# Side-chain variants of a minibinder against a sigma-70 region 2 protein

The target, an RNA polymerase sigma-70 region 2 domain-containing protein from Chloroflexota, presents a largely helical site where aliphatic and aromatic side chains lie among charged ones. A binder has to cover the nonpolar surface while leaving polar groups either paired or in water. Here the binder has 63 residues and meets the site with two helices. All structures and binding outcomes are computed, not measured.

Target sequence: MTEKPERKGGQPYSPEEILSFDRIRRAMTSRVLDRIEELWQAKQPISVEQVNEVIASEWQRVKDAVRSSPAAREAFRKYLERTVSEQIERLMKDDKTELESLGVVEKSL

Starting binder: LRHYIRMFKRQAAKYAQLFLDAKYEFYVGGSKLSEDEKEDTLEQYQTKFDIFVDLYDAFKAAQ

Computed backbone of the complex, before any changes:
């Protein structure tokens, strides 16, 4: 039984939450996990389309909040400074076959 | 559970590739998009990547 963080859907993000984008990301993941739980209880398969729909909805809320505040915009830029390459390397250690079929290889940028 | 772990890892890989390709196009390939449009695109791809990594980690831990 997975314990879920308490985050009410539809609530505006506070300025403090926006400035801590790790918390926003965790809230988005929690919403996706809530949707997955609903699908499991309804005995429905979990699809990429369902997951992406939740992500798109939450993403729009983040962008709406970011546009309303210069401090939120700056915090969001700092969130983007995190490197994707380090996470790719971690994922490839676990299952190279699928990642290689998609052509994901760390290259010069 | 392994089925979903694989699915989330594939999606993370997809958005990682999209992020890297867009970054190359925007800052090496001479894109004419505005800076806001470039940032929006990179933000979207990185955010999807991060969330699918979170889902992968969560399902991996539950396995």
């Amino acid at each position: 039984m997975t314990e879920k963080p308490e985050r009410k859907g539809g609530q505006p993000y506070s300025p403090e939450e926006i400035l801590s984008f790790d918390r926003i990301r965790r809230a988005m993941t929690s919403r996706v996990l809530d949707r997955i739980e609903e699908l499991w209880q309804a005995k429905q398969p979990i699809s990429v389309e369902q997951v992406n729909e939740v992500i798109a909805s939450e993403w729009q809320r983040v962008k709406d909040a970011v546009r309303s505040s210069p401090a939120a915009r700056e915090a969001f830029r700092k969130y983007l400074e995190r490197t994707v390459s380090e996470q790719i390397e971690r994922l490839m250690k676990d299952d190279k076959t699928e990642l290689e079929s998609l052509g994901v290889v760390e290259k010069s940028l | 559970l392994r089925h979903y772990i694989r699915m989330f890892k594939r999606q993370a890989a997809k958005y990682a590739q999209l992020f890297l390709d867009a970054k190359y196009e925007f800052y090496v390939g001479g894109s004419k998009l505005s800076e806001d449009e470039k940032e929006d695109t990179l933000e979207q791809y990185q955010t999807k990547f991060d969330i699918f990594v979170d889902l992968y980690d969560a399902f991996k831990a539950a396995q």

Each variant is made from, and compared with, the best design so far, called the reference. Mutations always refer to the binder.

1. When F8E is applied, binding is predicted to weaken. Phe8, on binder helix 1, only grazes target Ile36 and Val51, and the variant cannot be placed reliably. A carboxylate may be costly beside these nonpolar residues. The starting design remains the reference.

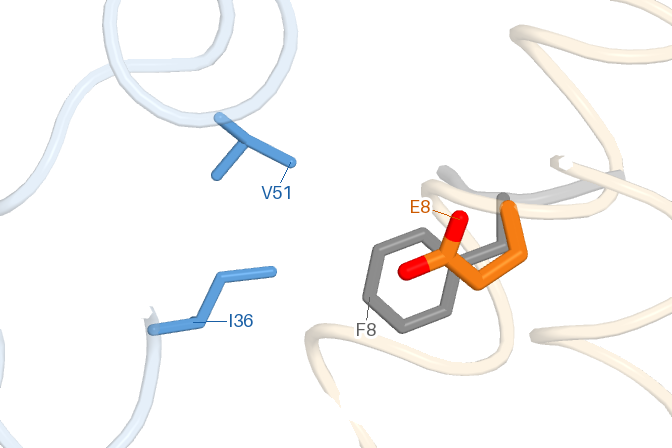
F8E beside target Ile36 and Val51, with the old side chain gray, the new one orange and target residues blue. Only one of the repeated predictions is pictured each time, with dashes for its possible hydrogen bonds; the text counts only contacts that most of the models share.

2. As for E39P+F49Y, the binder is expected to bind far worse. On helix 2, Glu39 forms a salt bridge with target Arg73, while Phe49 lies against target Val84, Gln87, Ile88 and Leu91. The variant has no dependable pose and is dropped. Proline could disturb the helix and a hydroxyl could suit the nonpolar patch poorly, but the effects are not separated.

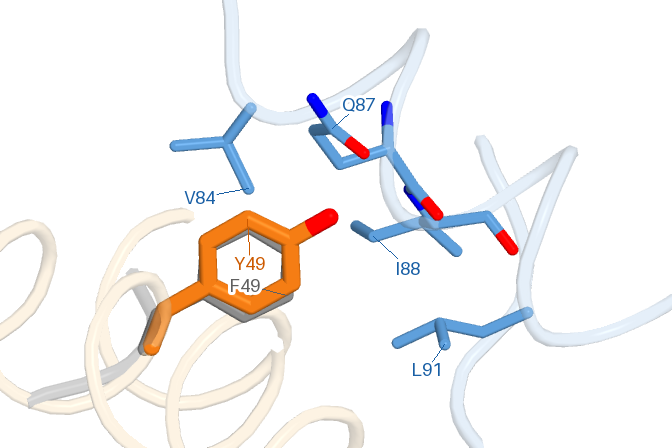
F49Y, overlaid on the reference pose, with target Val84, Gln87, Ile88 and Leu91.

3. The predicted effect of F49W on binding, judged against the reference, is a reduction. No trustworthy placement shows what becomes of the phenyl ring's contacts around target Val84 and Ile88. Tryptophan is also aromatic, so its size or shape is the likelier problem. Phe49 stays.

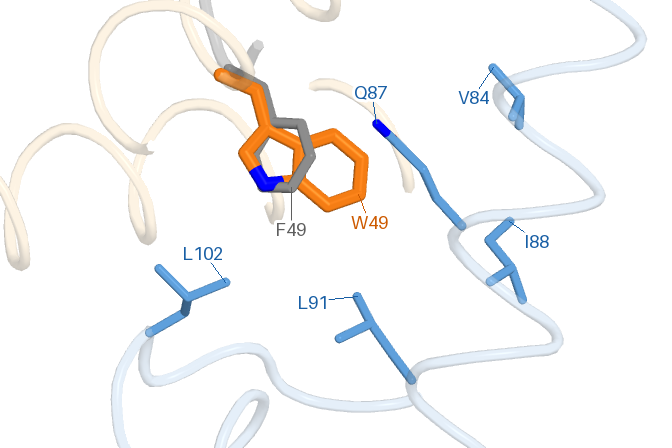
F49W with target Val84, Gln87, Ile88, Leu91 and Leu102.

4. With F8K+D40Y applied, modelled binding weakens greatly. The pair puts a charge near target Ile36 and Val51 and removes the helix 2 carboxylate that pairs with target Lys63. The new geometry is uncertain and neither mutation can be blamed alone, although both charged replacements of binder Phe8 occur in poorer variants. Neither change is kept.

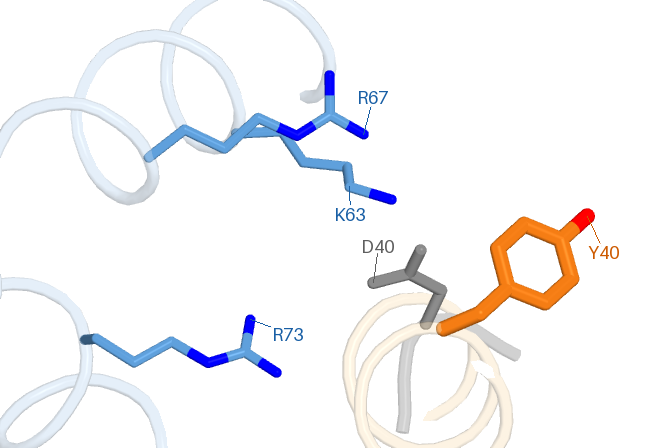
D40Y, overlaid on the reference pose, with target Lys63, Arg67 and Arg73.

5. As for K48A+Y56F, the binder is predicted to bind about as well as before. On helix 2, Ala48 hardly reaches target Ile55, on which lysine rested. Phe56 keeps target Leu91 and replaces a hydrogen bond to target Asp94 with simple contact. Elsewhere, binder Tyr15 and Val28 pick up target Asn52 and Leu109, respectively, perhaps offsetting the losses. The reference is unchanged.

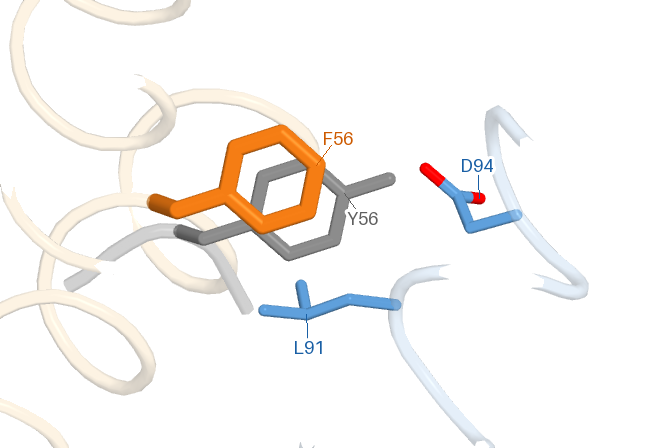
Y56F with target Leu91 and Asp94.

6. The computed effect of T47I on binding is an improvement. Thr47, on helix 2, sits against target Met28 and Trp59; isoleucine keeps both and also reaches target Phe21. Exchanging a hydroxyl for hydrocarbon probably suits these nonpolar neighbours. This variant becomes the reference.

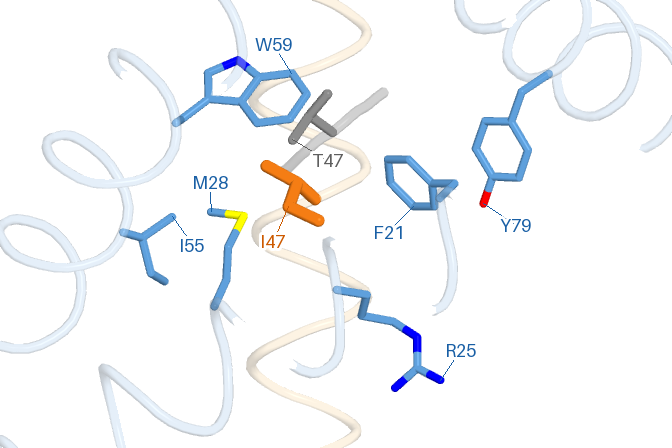
T47I among target residues including Phe21, Met28 and Trp59.

7. When D50L is applied, binding is expected to strengthen greatly. Asp50, on helix 2, touches target Arg25 without forming a salt bridge. Leucine retains that contact and extends to target Thr83, Val84 and Gln87, plausibly replacing a poorly compensated charge with useful packing. Binder Val53 now meets target Gln87, and binder Ile47 trades target Phe21 for Leu80. D50L is carried forward with T47I.

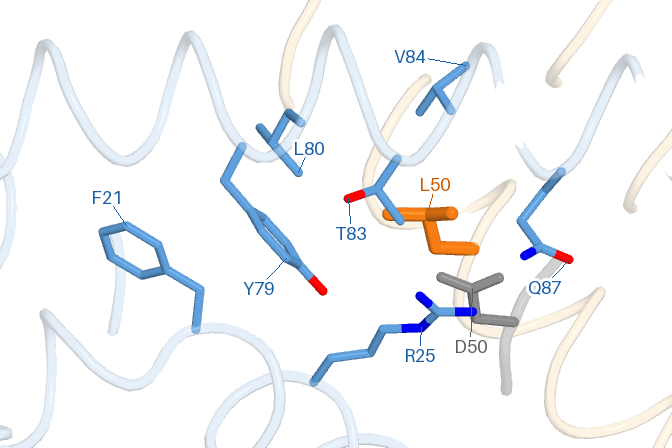
D50L among target residues including Arg25, Thr83, Val84 and Gln87.

8. As for F19Y+K48H, the binder ends up with better predicted binding. Tyr19, on helix 1, preserves the contact with target Val84. His48 settles against target Asn52 and Ile55, which Lys48 only brushes in the reference. Binder Tyr15 gains a hydrogen bond to the same Asn52, whereas binder Tyr4 loses one to the target Ile46 backbone and binder Ile47 loses target Met28 and Leu80. A closer fit around Asn52 may explain the gain, but neither mutation is isolated. Both enter the reference.

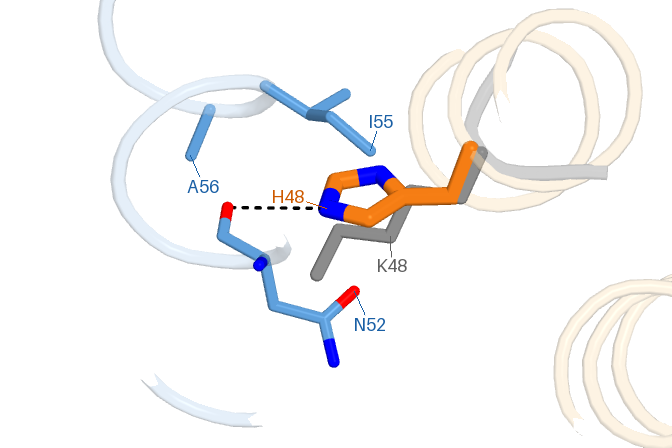
K48H with target Asn52, Ile55 and Ala56.

9. The modelled effect of Q17R on binding is neutral. Gln17, on helix 1, touches Val104 in a target loop and hydrogen-bonds to its backbone. Arginine lies against target Gly103 instead, while binder Ala16 takes up contact with Val104. The hydrogen bond appears dispensable, but the reference keeps glutamine.

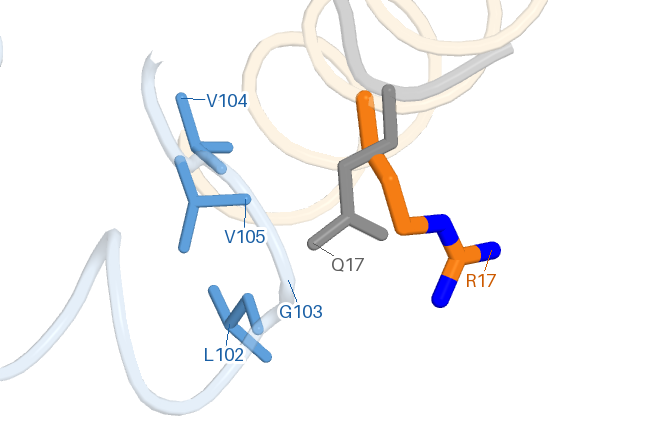
Q17R with target Leu102, Gly103, Val104 and Val105.

10. When I47V is applied, predicted binding persists essentially unchanged. Ile47 rests on target Trp59, and valine contacts both Trp59 and target Met28. Since valine is about the size of the original threonine, nonpolar character seems to matter more here than length. Ile47 is retained.

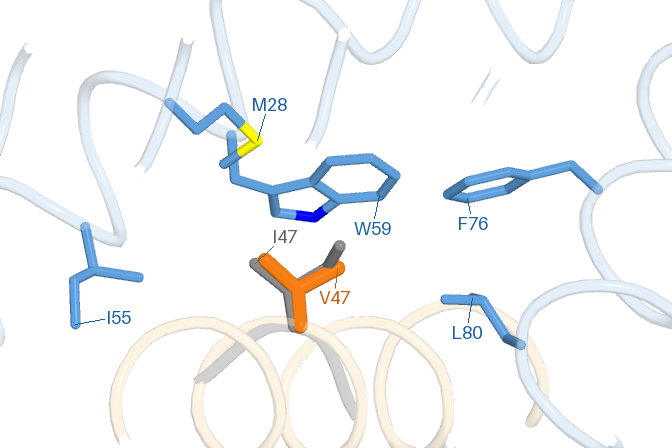
I47V with target Met28, Ile55, Trp59, Phe76 and Leu80.

11. As for F49Y+Y56F, the binder is computed to bind worse. Tyr49 holds target Val84 and Ile88 but gives up Gln87 and Leu91. Binder position 56 also loses Leu91, leaving it without a consistent partner. Other contacts shift: binder Tyr19 gains a hydrogen bond to target Ser85, and binder Lys9 loses its salt bridge to target Asp95. Suspicion falls on F49Y because Y56F is tolerated in variant 5, though in a different setting. The pair is discarded.

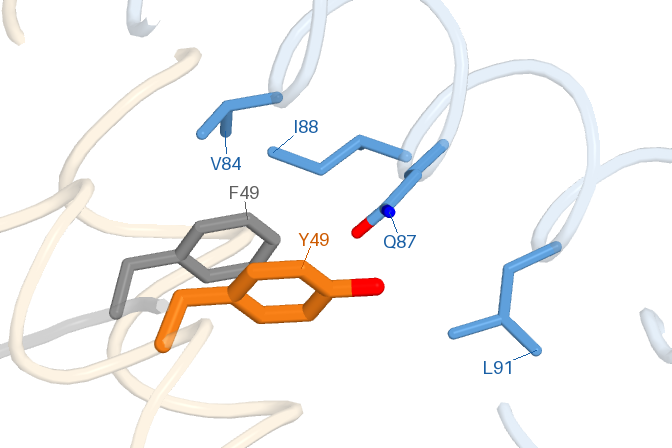
F49Y with target Val84, Gln87, Ile88 and Leu91.

12. Judged against the reference, Q17F has a neutral effect on predicted binding. Phenylalanine forfeits the glutamine's contacts with target Val104 and only skims target Leu102, while binder Leu1 gains contact with target Trp40. As with arginine, the loop seems to ask little of this position. The reference stands.

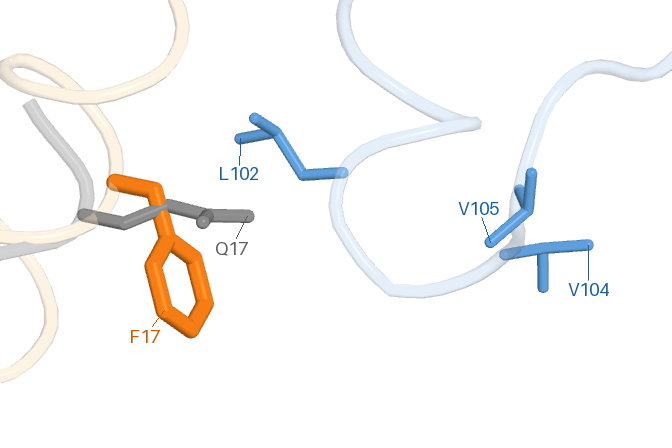
Q17F with target Leu102, Val104 and Val105.

13. With D40Q applied, binding is expected to stay about the same. Asp40 pairs with target Arg67 in the current reference, whereas glutamine hydrogen-bonds to target Lys63. Binder Asp36 and Glu39 both form new salt bridges with Arg67, suggesting that neighbouring acids cover for the missing charge. The mutation is not adopted.

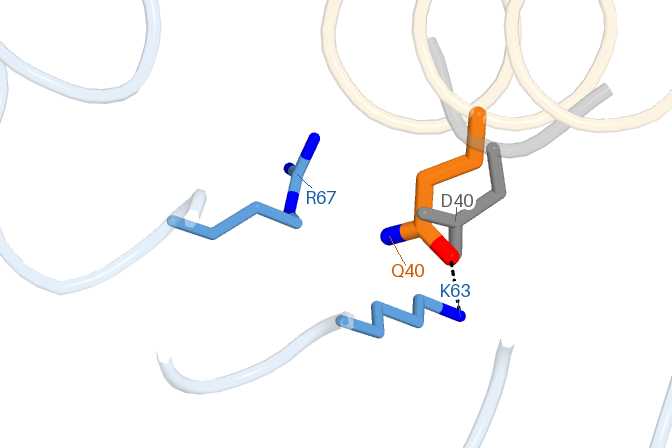
D40Q with target Lys63 and Arg67.

14. As for F49H+V53F, the binder ends up with weaker modelled binding. His49 keeps target Val84 and hydrogen-bonds to Gln87, but no longer covers Ile88 or Leu91. One helical turn away, Phe53 adds target Leu91 to the valine's Gln87 contact, while binder Tyr56 loses Leu91. A smaller, polar ring at position 49 may cover the patch poorly, although crowding by Phe53 could contribute. Neither mutation is retained.

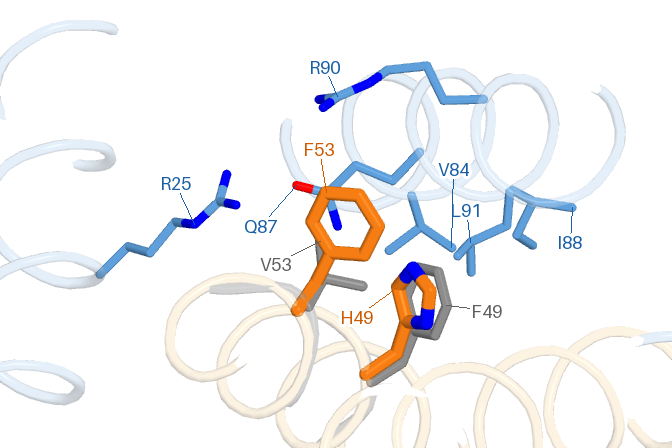
F49H+V53F with target Arg25, Val84, Gln87, Ile88, Arg90 and Leu91.

15. The effect of K9R on computed binding is neutral. On helix 1, arginine preserves the lysine's salt bridge with target Asp95 and also touches target Glu98. Either positive side chain appears adequate, and Lys9 stays.

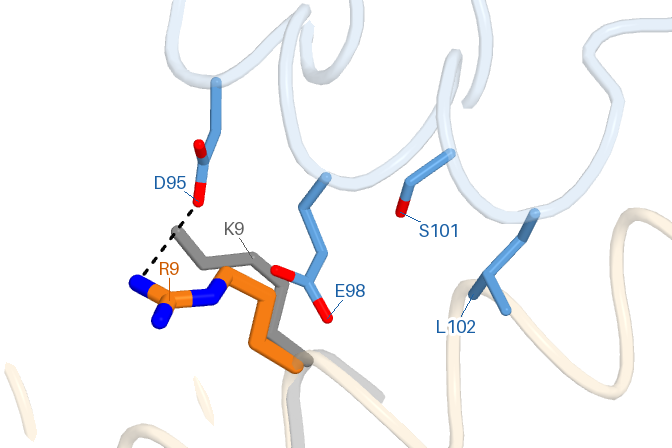
K9R with target Asp95, Glu98, Ser101 and Leu102.

16. When F52Y is applied, binding is predicted to hold steady. The helix 2 ring still lies on target Val51 and Ile55, and its contact with target Asn52 becomes a hydrogen bond. Binder Tyr15 loses its packing against that asparagine. Gains elsewhere, including a salt bridge from binder Asp21 to target Lys107, bring no clear benefit, for reasons the contacts do not reveal. The reference is unchanged.

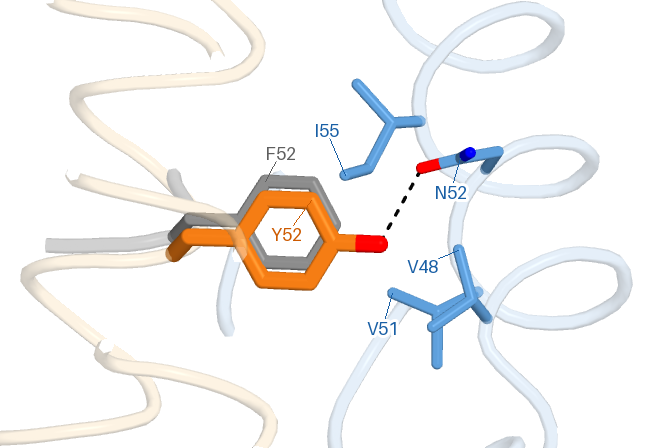
F52Y with target Val48, Val51, Asn52 and Ile55.

The best design overall is variant 8, which carries F19Y+T47I+K48H+D50L. It is predicted to bind far better than the starting design, and its interface is modelled with confidence.

Final binder: LRHYIRMFKRQAAKYAQLYLDAKYEFYVGGSKLSEDEKEDTLEQYQIHFLIFVDLYDAFKAAQ

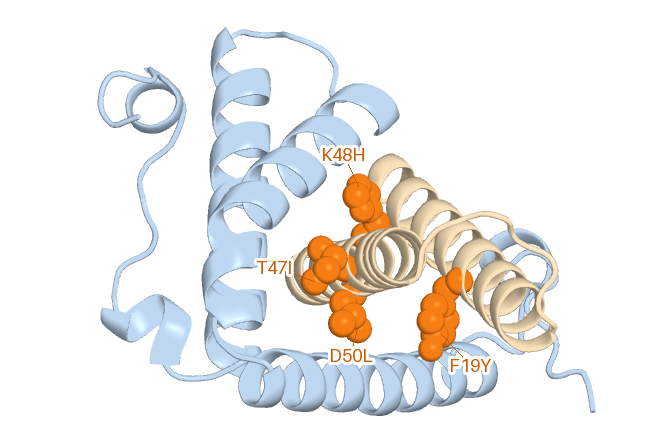
The whole final complex, with the target pale blue, the binder pale orange and the side chains changed by F19Y+T47I+K48H+D50L as orange spheres.

The predictions favor a largely nonpolar face on binder helix 2. Position 47 suits isoleucine or valine against target Trp59, and position 50 suits leucine spanning target Arg25, Thr83, Val84 and Gln87. Position 49 does best with phenylalanine against target Val84, Ile88 and Leu91. Binder Ile51, Leu55 and Phe59, which are not varied, extend this face, along with phenylalanine or tyrosine at 52. His48 near target Asn52 and Tyr19 on target Val84 are favored as a pair.

Around this core, the modelled interface matches charges: binder Asp36, Glu39, Asp40 and Glu43 face target Arg67 and Arg73, binder Asp54 and Asp57 pair with target Arg25 and Arg90, and a basic residue at binder position 9 meets target Asp95. Binder position 17 accepts quite different side chains, and position 40 accepts glutamine. The predictions argue against threonine at 47, aspartate at 50, tryptophan at 49 and glutamate in place of Phe8. Polar rings at 49, lysine at 8 and proline at 39 also look unfavorable, though that evidence comes only from paired mutations.